# A minibinder for a bacterial nucleotidyltransferase

The target is a bacterial nucleotidyltransferase, or possibly one domain of it. The site consists of a β-strand with an exposed edge, the helices and acidic loops beside it, and a patch with basic side chains from further along the chain.

Target sequence: MIELCRQLNASGVRYVVIGGFAIIYHGYLRGTSDIDLLIDGSLENIKKIKQTLLYLPDQAIREIEAHEVASYQVVRVADEIVIDLMTKACSVTYEQAAAHVEMAELNGVNIPFLKPELLIQTKDTYRPKDLADREYLQELLKNDQGPEEKRSWWRW

Starting sequence of the 70-residue binder: QKKKNKNGRRPRYVVPLGPGVTEEAIAEKLSELFDEDEAEEIAEELKELIEDINYKNYIPPKIRPVKSKQ

Computed backbone of the complex, before any changes:
Amino acid sequence: MIELCRQLNASGVRYVVIGGFAIIYHGYLRGTSDIDLLIDGSLENIKKIKQTLLYLPDQAIREIEAHEVASYQVVRVADEIVIDLMTKACSVTYEQAAAHVEMAELNGVNIPFLKPELLIQTKDTYRPKDLADREYLQELLKNDQGPEEKRSWWRW
Amino acid sequence: QKKKNKNGRRPRYVVPLGPGVTEEAIAEKLSELFDEDEAEEIAEELKELIEDINYKNYIPPKIRPVKSKQ
């Protein structure tokens, strides 16, 4: 994840980390493997993403055209790492998310994580896993603490 | 199991998914595009994603294998 974000930052990609990695950043100890990115849906940004992801060994991103990415609810790119690209997560768009980001520095890389206030809205589903994440986020918001401690295992 | 080692190479693919995708539709498409072993692996990797999307609307999936190479 950290190297992916380094590459995205170097290319000027507009994105926000959501899903499992954002939940873990906010202190919920659980496993995750895929990287969920809420991205700006402009063609310009998507072209930057396509160019950026060519650094991955299989260049899987070549199998989808830039104009198609925003047309789907999610695009999974199963390369050496698994990346899920979406322009909207439940009710949350990139434009809303960009105003509610916590920038975290991990191994010298600045990573935009979605703040709990909107992250909880991306979990508005009936899936049991999402219900657990929502319960954690609800408690975090009730305590009004924010993420005070980063996880040192953030080196995937 | 999240990732195989480099010798057991996990399947590579891109899948654009819309609302209403079903496991059955994906399994049928995967069997057309991949051999049985790969199709089973991809279906397992997609299971949670499909469940997440199934709370929305249905659109048939379009799965694209990464070009084969040496």

All structures and all effects of mutations described here are computed predictions, not measurements.

In the starting model, the binder's first strand pairs with the target's strand, joining the backbone of binder Tyr13, Val15 and Leu17 to that of target Ala78, Arg76, Val74 and Gln73. Just before this strand, binder Arg10 and Arg12 reach the acidic loops. The binder's second helix lies across target Val74 and Arg76 and extends to Arg127 and Lys129. Every mutation is in the binder, and each design is built from, and compared with, the best design so far.

## The paired strand and its surroundings

With Y13M and L46I, the modelled interaction gets much weaker than in the starting design. Binder Tyr13 originally rests against target Arg76 and Ala78, while binder Leu46 only grazes that arginine. The variant cannot be placed reliably on the target. Methionine may be a poor substitute for a flat ring beside an arginine, but the helix mutation could also contribute.

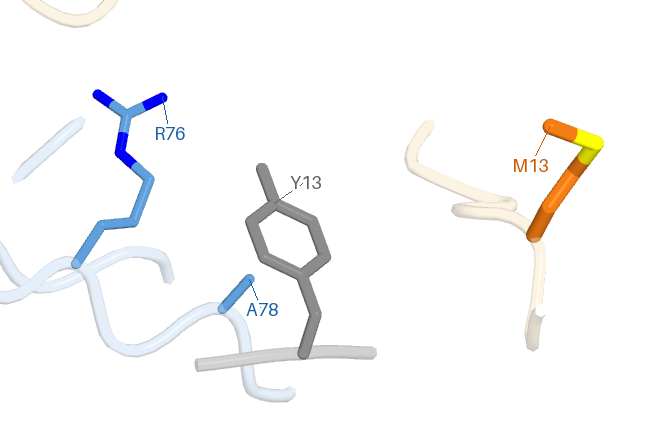
Y13M is laid onto the earlier pose beside target Arg76 and Ala78, with the old side chain in gray, the new one in orange and target residues in blue. Only one of the repeated predictions is pictured each time, with dashes for its possible hydrogen bonds; the description keeps to bonds found in a majority of the models.

A design carrying P19E and K56E scores below the start. Binder Pro19 had touched target Gln73, and binder Lys56 had brushed Gln73 and Cys90. The new binding geometry is uncertain, so the cost could lie in the loss of proline's rigidity, the shift toward negative charge, or both.

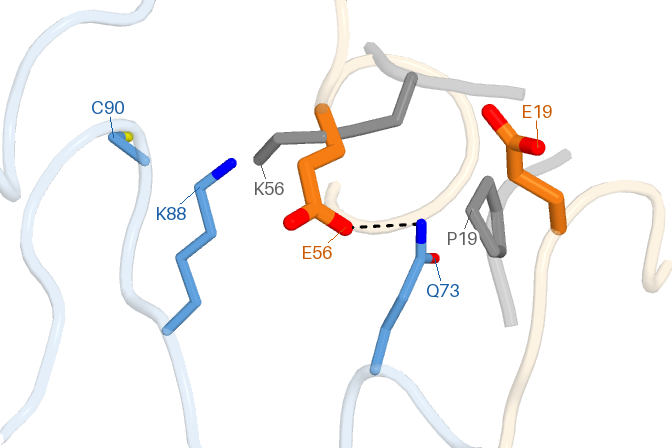
P19E and K56E are shown with target Gln73, Lys88 and Cys90.

D52G together with N54E is expected to reduce affinity. Binder Asp52 lies against target Arg127, though also near the like charge of Asp130, while binder Asn54 has no lasting contact. The variant has no dependable pose. Glycine removes the side chain and tends to loosen helices, which may outweigh any relief from repulsion.

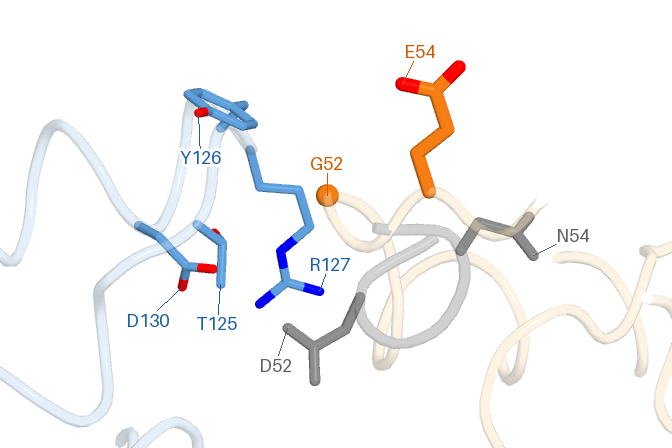
D52G and N54E are overlaid on the earlier pose near target Tyr126, Arg127 and Asp130.

Computed binding goes down sharply with P19L and E48W. These replace the proline next to target Gln73 and the helix glutamate that forms a salt bridge with target Lys129. Tryptophan cannot form that ion pair, which is a plausible cause, although the pose is unresolved and the two effects cannot be separated.

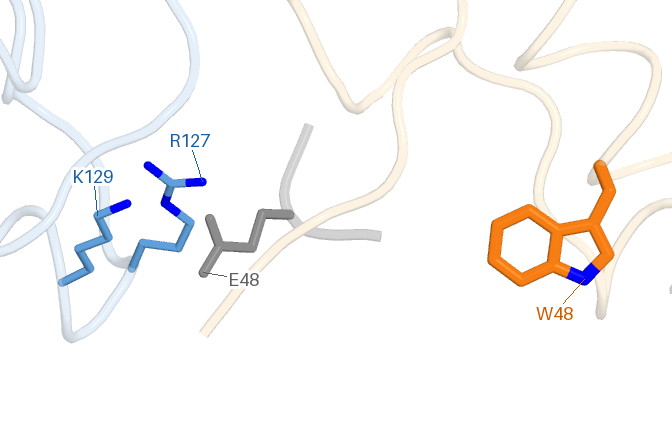
E48W is placed on the earlier pose beside target Arg127 and Lys129.

The single mutation S68V makes the modelled interaction weaker. Binder Ser68 sits in the C-terminal tail without a steady partner on the target, and the valine variant has no well-defined placement. The contacts do not explain this result.

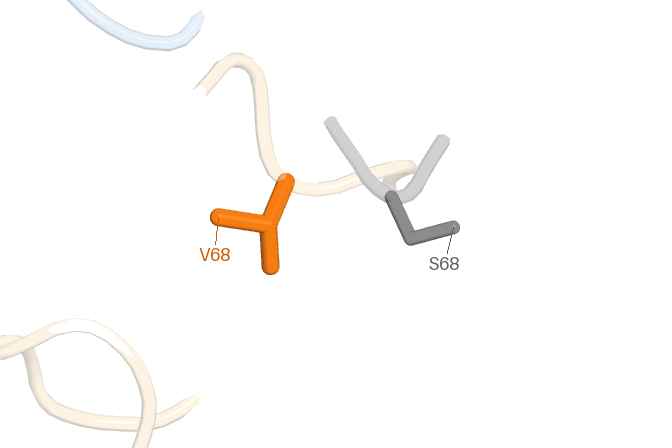
S68V is shown with no target residue close enough to be drawn.

## The arginine loop and the start of the strand

Combining K3D with R10H lowers computed binding. Binder Lys3 makes no regular contact, whereas binder Arg10 hydrogen-bonds to the backbone of target Asp79 and Glu80. Both mutations make the binder's N-terminal segment less positive, which may suit these acidic surroundings poorly, but the model is too uncertain to show new contacts.

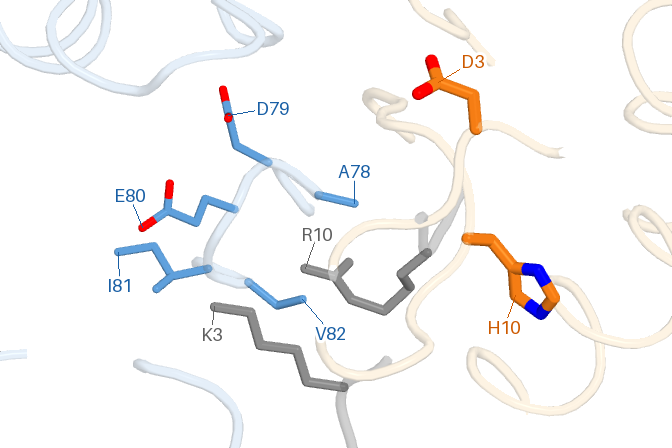
K3D and R10H are shown with the target segment from Ala78 to Val82.

The design with R12N and Y13Q scores far below the start. Binder Arg12 had formed a salt bridge with target Asp58 and leaned on Asp79, while binder Tyr13 covered target Arg76 and Ala78. No reliable pose emerges. The two neutral amides supply neither the charge nor the aromatic surface, and either loss could matter.

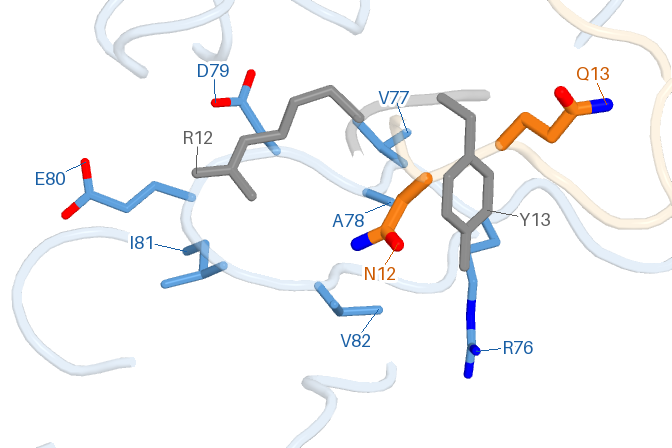
R12N and Y13Q are laid onto the earlier pose along target Arg76 to Val82.

R10Q and V14L are expected to reduce affinity greatly. Besides altering the arginine that reaches the backbone of target Asp79 and Glu80, this design enlarges binder Val14, which nestles among target Ala60, Glu63, Ile64 and Val77. Leucine may fit that hollow less well, and it favors strands less than valine does. With two mutations and no settled pose, this remains an inference.

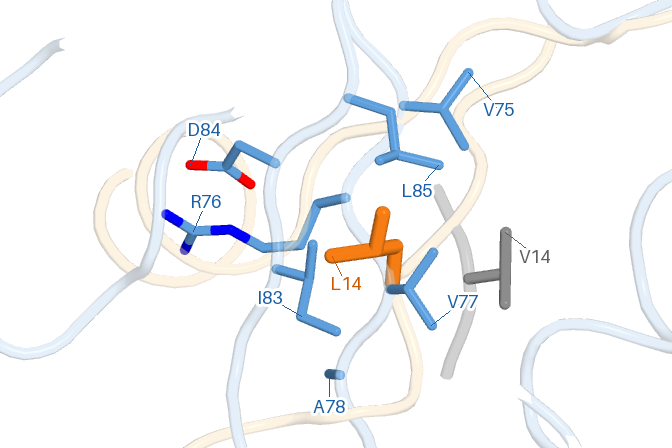
V14L is overlaid on the earlier pose near target Val75 to Ala78 and Ile83 to Leu85.

## The acidic residues of the second helix

With E48Y alone, computed binding falls steeply. The salt bridge from binder Glu48 to target Lys129 is no longer possible, and the binder's placement becomes uncertain. As with the earlier tryptophan, a bulky aromatic replaces an acid, but here the effect is isolated. This suggests that the position needs a negative charge, a modest size, or both.

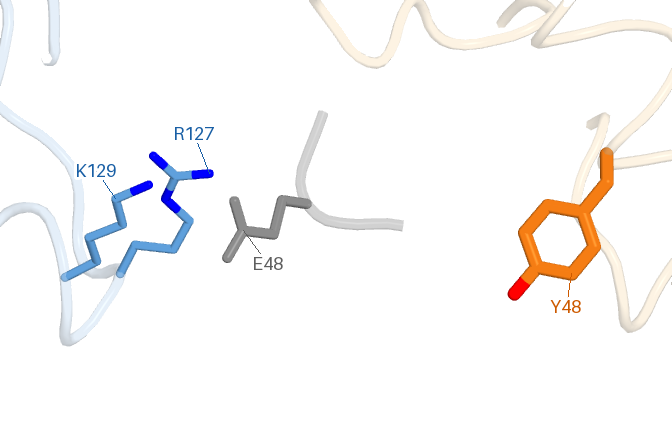
E48Y is placed on the earlier pose beside target Arg127 and Lys129.

E45Q, also made alone, leaves the modelled interaction much weaker. Binder Glu45 hydrogen-bonds to target Arg76 through its backbone, which glutamine retains, so that contact does not explain why the variant lacks a clear pose. Attraction between the acid and the nearby arginine may be what is lost.

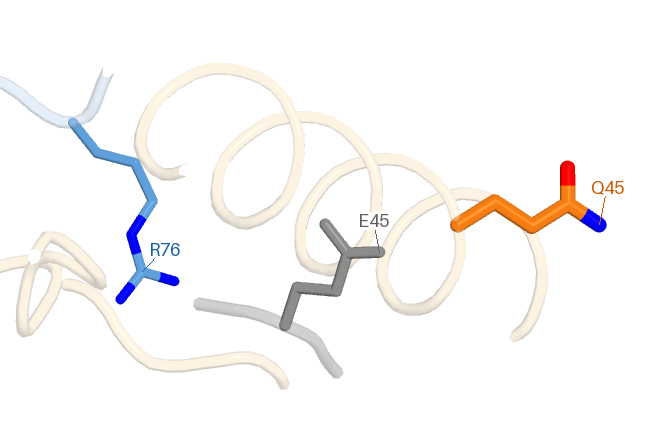
E45Q is laid onto the earlier pose next to target Arg76.

## The loop after the helix and the tail

N54D with K69S is expected to enhance affinity. Neither position has a steady target contact before or after, but the interface shifts elsewhere. Binder Glu45 trades its backbone hydrogen bond to target Arg76 for a salt bridge, while approaching the like-charged target Asp34. Binder Leu46 settles against Arg76 as binder Leu49 leaves it, and binder Arg10 loses its bond to target Asp79.

Both mutations make the binder more negative, which might favor the site's basic residues, but neither can be credited alone. This becomes the best design so far, and both are carried forward.

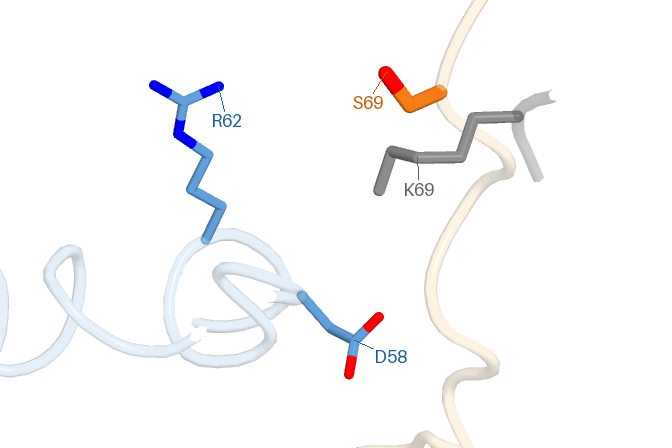
K69S is shown with target Asp58 and Arg62.

## The helix face and the ends of the strand

Adding L46A and K47M gives a design that scores far below the best so far. Binder Leu46 had rested on target Arg76, and binder Lys47 had made a backbone hydrogen bond to target Arg127 despite their like charges. The variant cannot be positioned with confidence. Methionine should ease the repulsion, so the loss of leucine's bulk is a plausible cause, though not an isolated one.

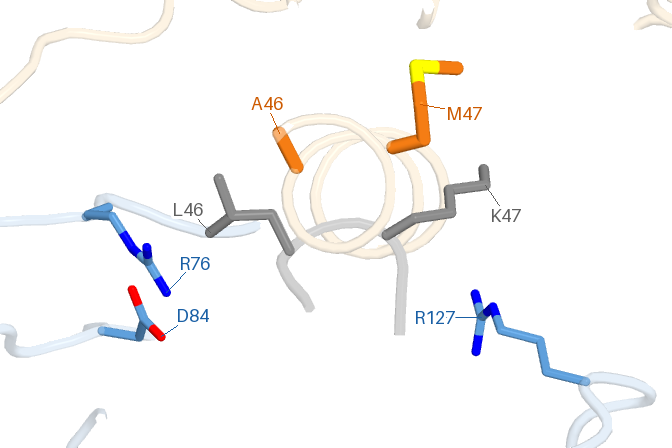
L46A and K47M are overlaid on the earlier pose with target Arg76, Asp84 and Arg127.

The modelled interaction gets much weaker with R12H and E45D. Each replaced residue held a salt bridge, binder Arg12 with target Asp58 and binder Glu45 with target Arg76, and Arg12 also bonded to the backbone of target Asp79. The new contacts are unresolved. Histidine is mostly neutral and aspartate has less reach than glutamate, so either bridge may fail.

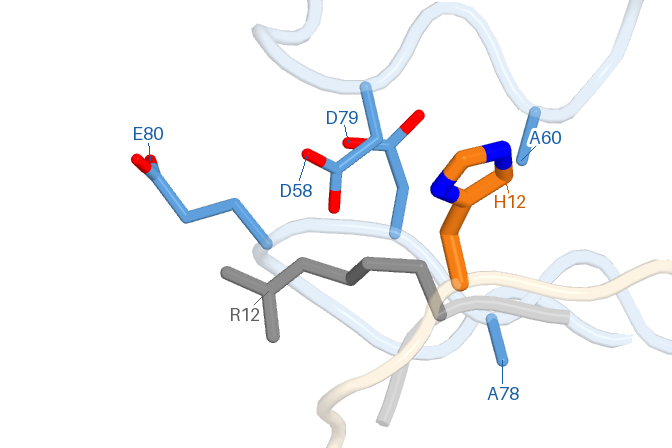
R12H is shown among target Asp58, Ala60, Ala78, Asp79 and Glu80.

L17S and E48D send computed binding far down. Binder Leu17 had paired its backbone with target Gln73 and Val74, while binder Glu48 lay against target Arg127 and bridged to Lys129. No trustworthy pose remains. Aspartate keeps the charge, whereas serine gives up a hydrophobic side chain that may steady the strand's end, but this design alone cannot apportion the loss.

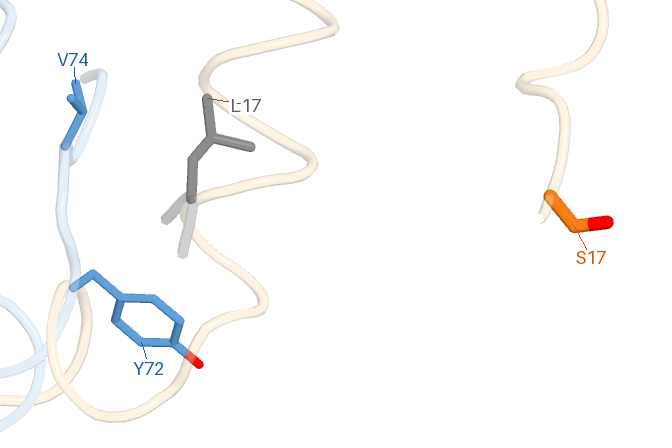
L17S is placed on the earlier pose near target Tyr72 and Val74.

For E45R with L49Q, expected affinity drops greatly. The first mutation reverses the charge that pairs with target Arg76. The second puts a polar amide where binder Leu49 touched target Asp36, Val74, Asp84 and Met86. Repulsion and poorer hydrophobic packing are both reasonable explanations, although the model offers no firm arrangement to check them against.

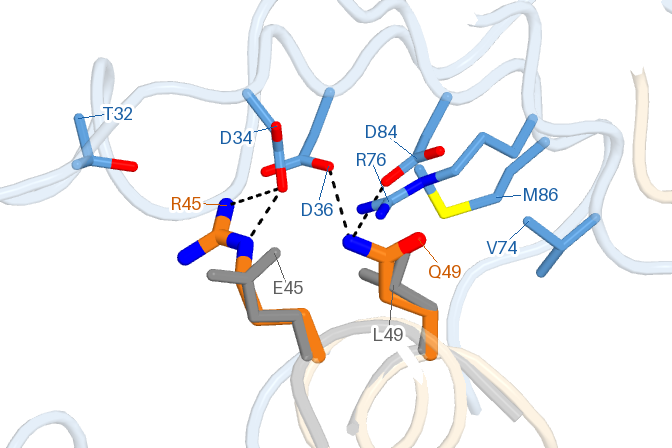
E45R and L49Q are shown with target residues including Asp34, Asp36, Val74, Arg76, Asp84 and Met86.

The pair R9N and P19Q scores below the best design so far. Binder Arg9 had formed a salt bridge with target Asp58, and binder Pro19 had met target Gln73. The variant's pose is ill defined, and the lost charge may contribute. Each design replacing Pro19 has fared worse, but always with a second mutation, so the proline's own role is unsettled.

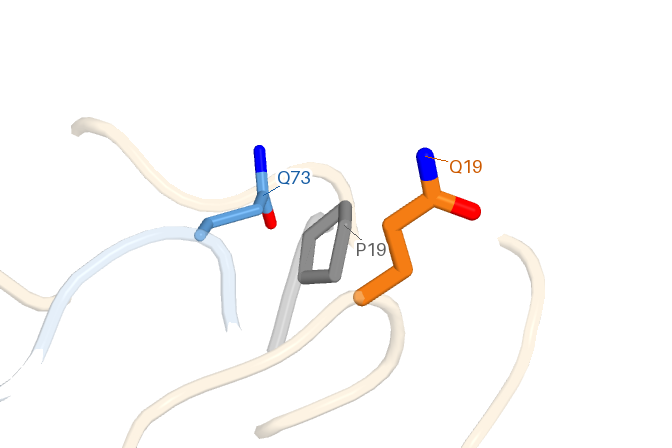
P19Q is shown beside target Gln73.

## Contacts at target Tyr72, Gln73 and Lys129

With P16A, the modelled interaction gets stronger. Binder Pro16, within the paired strand, had touched target Ile64 and Tyr72, and alanine keeps only the Tyr72 contact. Binder Val15 and Leu49 now lie against target Arg76, while binder Pro19 leaves target Gln73. Binder Glu45 returns from a salt bridge to a backbone hydrogen bond with Arg76 and moves away from target Asp34.

Because the mutated residue itself touches less of the target, the benefit may come from releasing proline's constraint on the strand backbone. P16A is carried forward in the new best design so far.

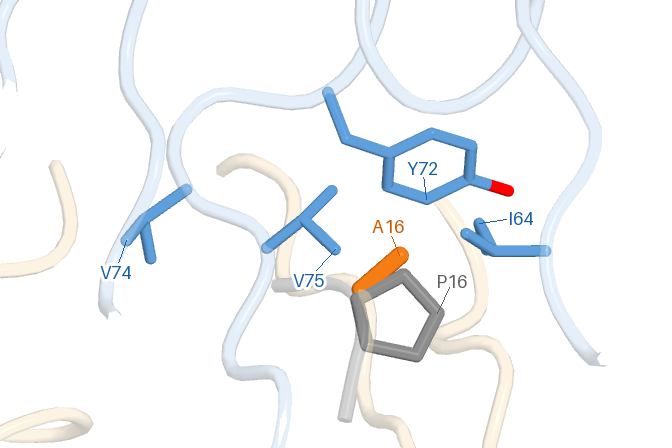
P16A is shown with target Ile64, Tyr72, Val74 and Val75.

Computed binding goes up with E48D and I53L, and both are kept. Binder Asp48 preserves the salt bridge with target Lys129, and binder Leu53 touches target Gln73 as isoleucine did. Elsewhere, binder Arg12 gains a hydrogen bond to the backbone of target Asp79, and binder Leu49 shifts from target Val74 to Asp84.

The contacts do not reveal which mutation helps. Aspartate is evidently acceptable at position 48 here, which points to L17S as the likelier liability in the earlier pairing with E48D.

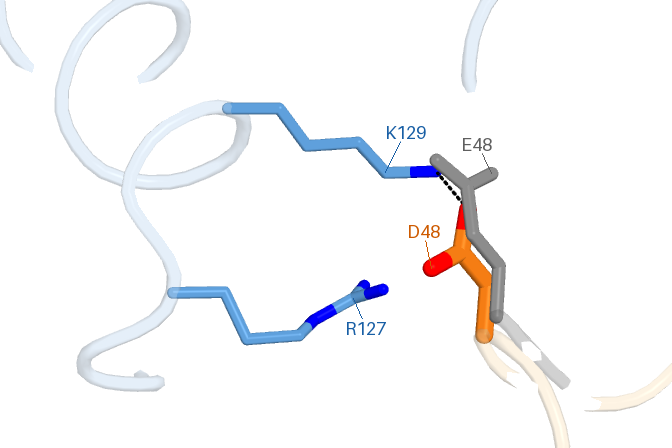
E48D is shown beside target Arg127 and Lys129.

## The whole interface

The best design overall carries P16A, E48D, I53L, N54D and K69S. It scores far above the start, and its interface is predicted with confidence.

Final sequence: QKKKNKNGRRPRYVVALGPGVTEEAIAEKLSELFDEDEAEEIAEELKDLIEDLDYKNYIPPKIRPVKSSQ

The strand pairing persists, and the binder's C-terminal region now contributes as well. Binder Asp54 makes a backbone hydrogen bond to target Gln73, and binder Ile59, Pro60 and Lys62 gather around target Tyr72. Binder Lys62 and Arg64 form salt bridges with target Glu68, while binder Val66 reaches target Asp58 and Ala60.

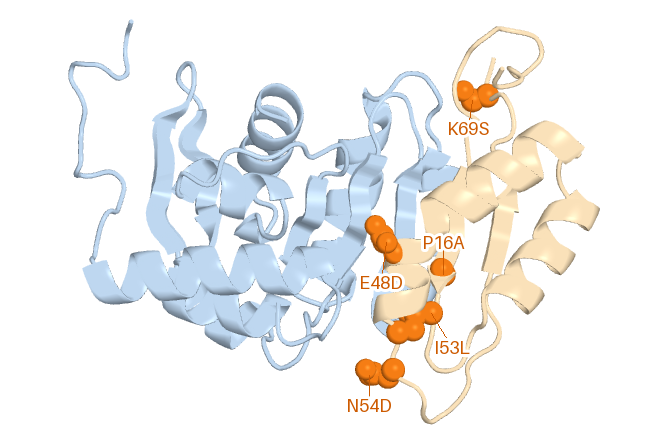
The final complex is shown with the target in pale blue, the binder in pale orange and the side chains that differ from the start as orange spheres.

## What this target wants from a binder

The predictions favor a binder strand at positions 13 to 17 that pairs with the target's backbone from Gln73 to Ala78. The preferred strand has an aromatic ring at 13, compact valines at 14 and 15, alanine in place of proline at 16, and a hydrophobic leucine at 17. Ahead of it, binder arginines at 9, 10 and 12 complement target Asp58, Asp79 and Glu80.

On the binder's helix, the predictions favor glutamate at 45 near target Arg76, an acid of either length at 48 for target Lys129, and leucines at 46 and 49. Binder Asp52 meets target Arg127, and an aliphatic residue at 53 meets target Gln73. Among these positions, only 16, 45 and 48 are tested by single mutations, so the other preferences are less certain.

The changes to avoid, by these predictions, are neutralizing or reversing the helix acids, placing an aromatic at 48, removing the loop arginines, enlarging Val14, and trading the interface's tyrosine or leucines for small or polar residues.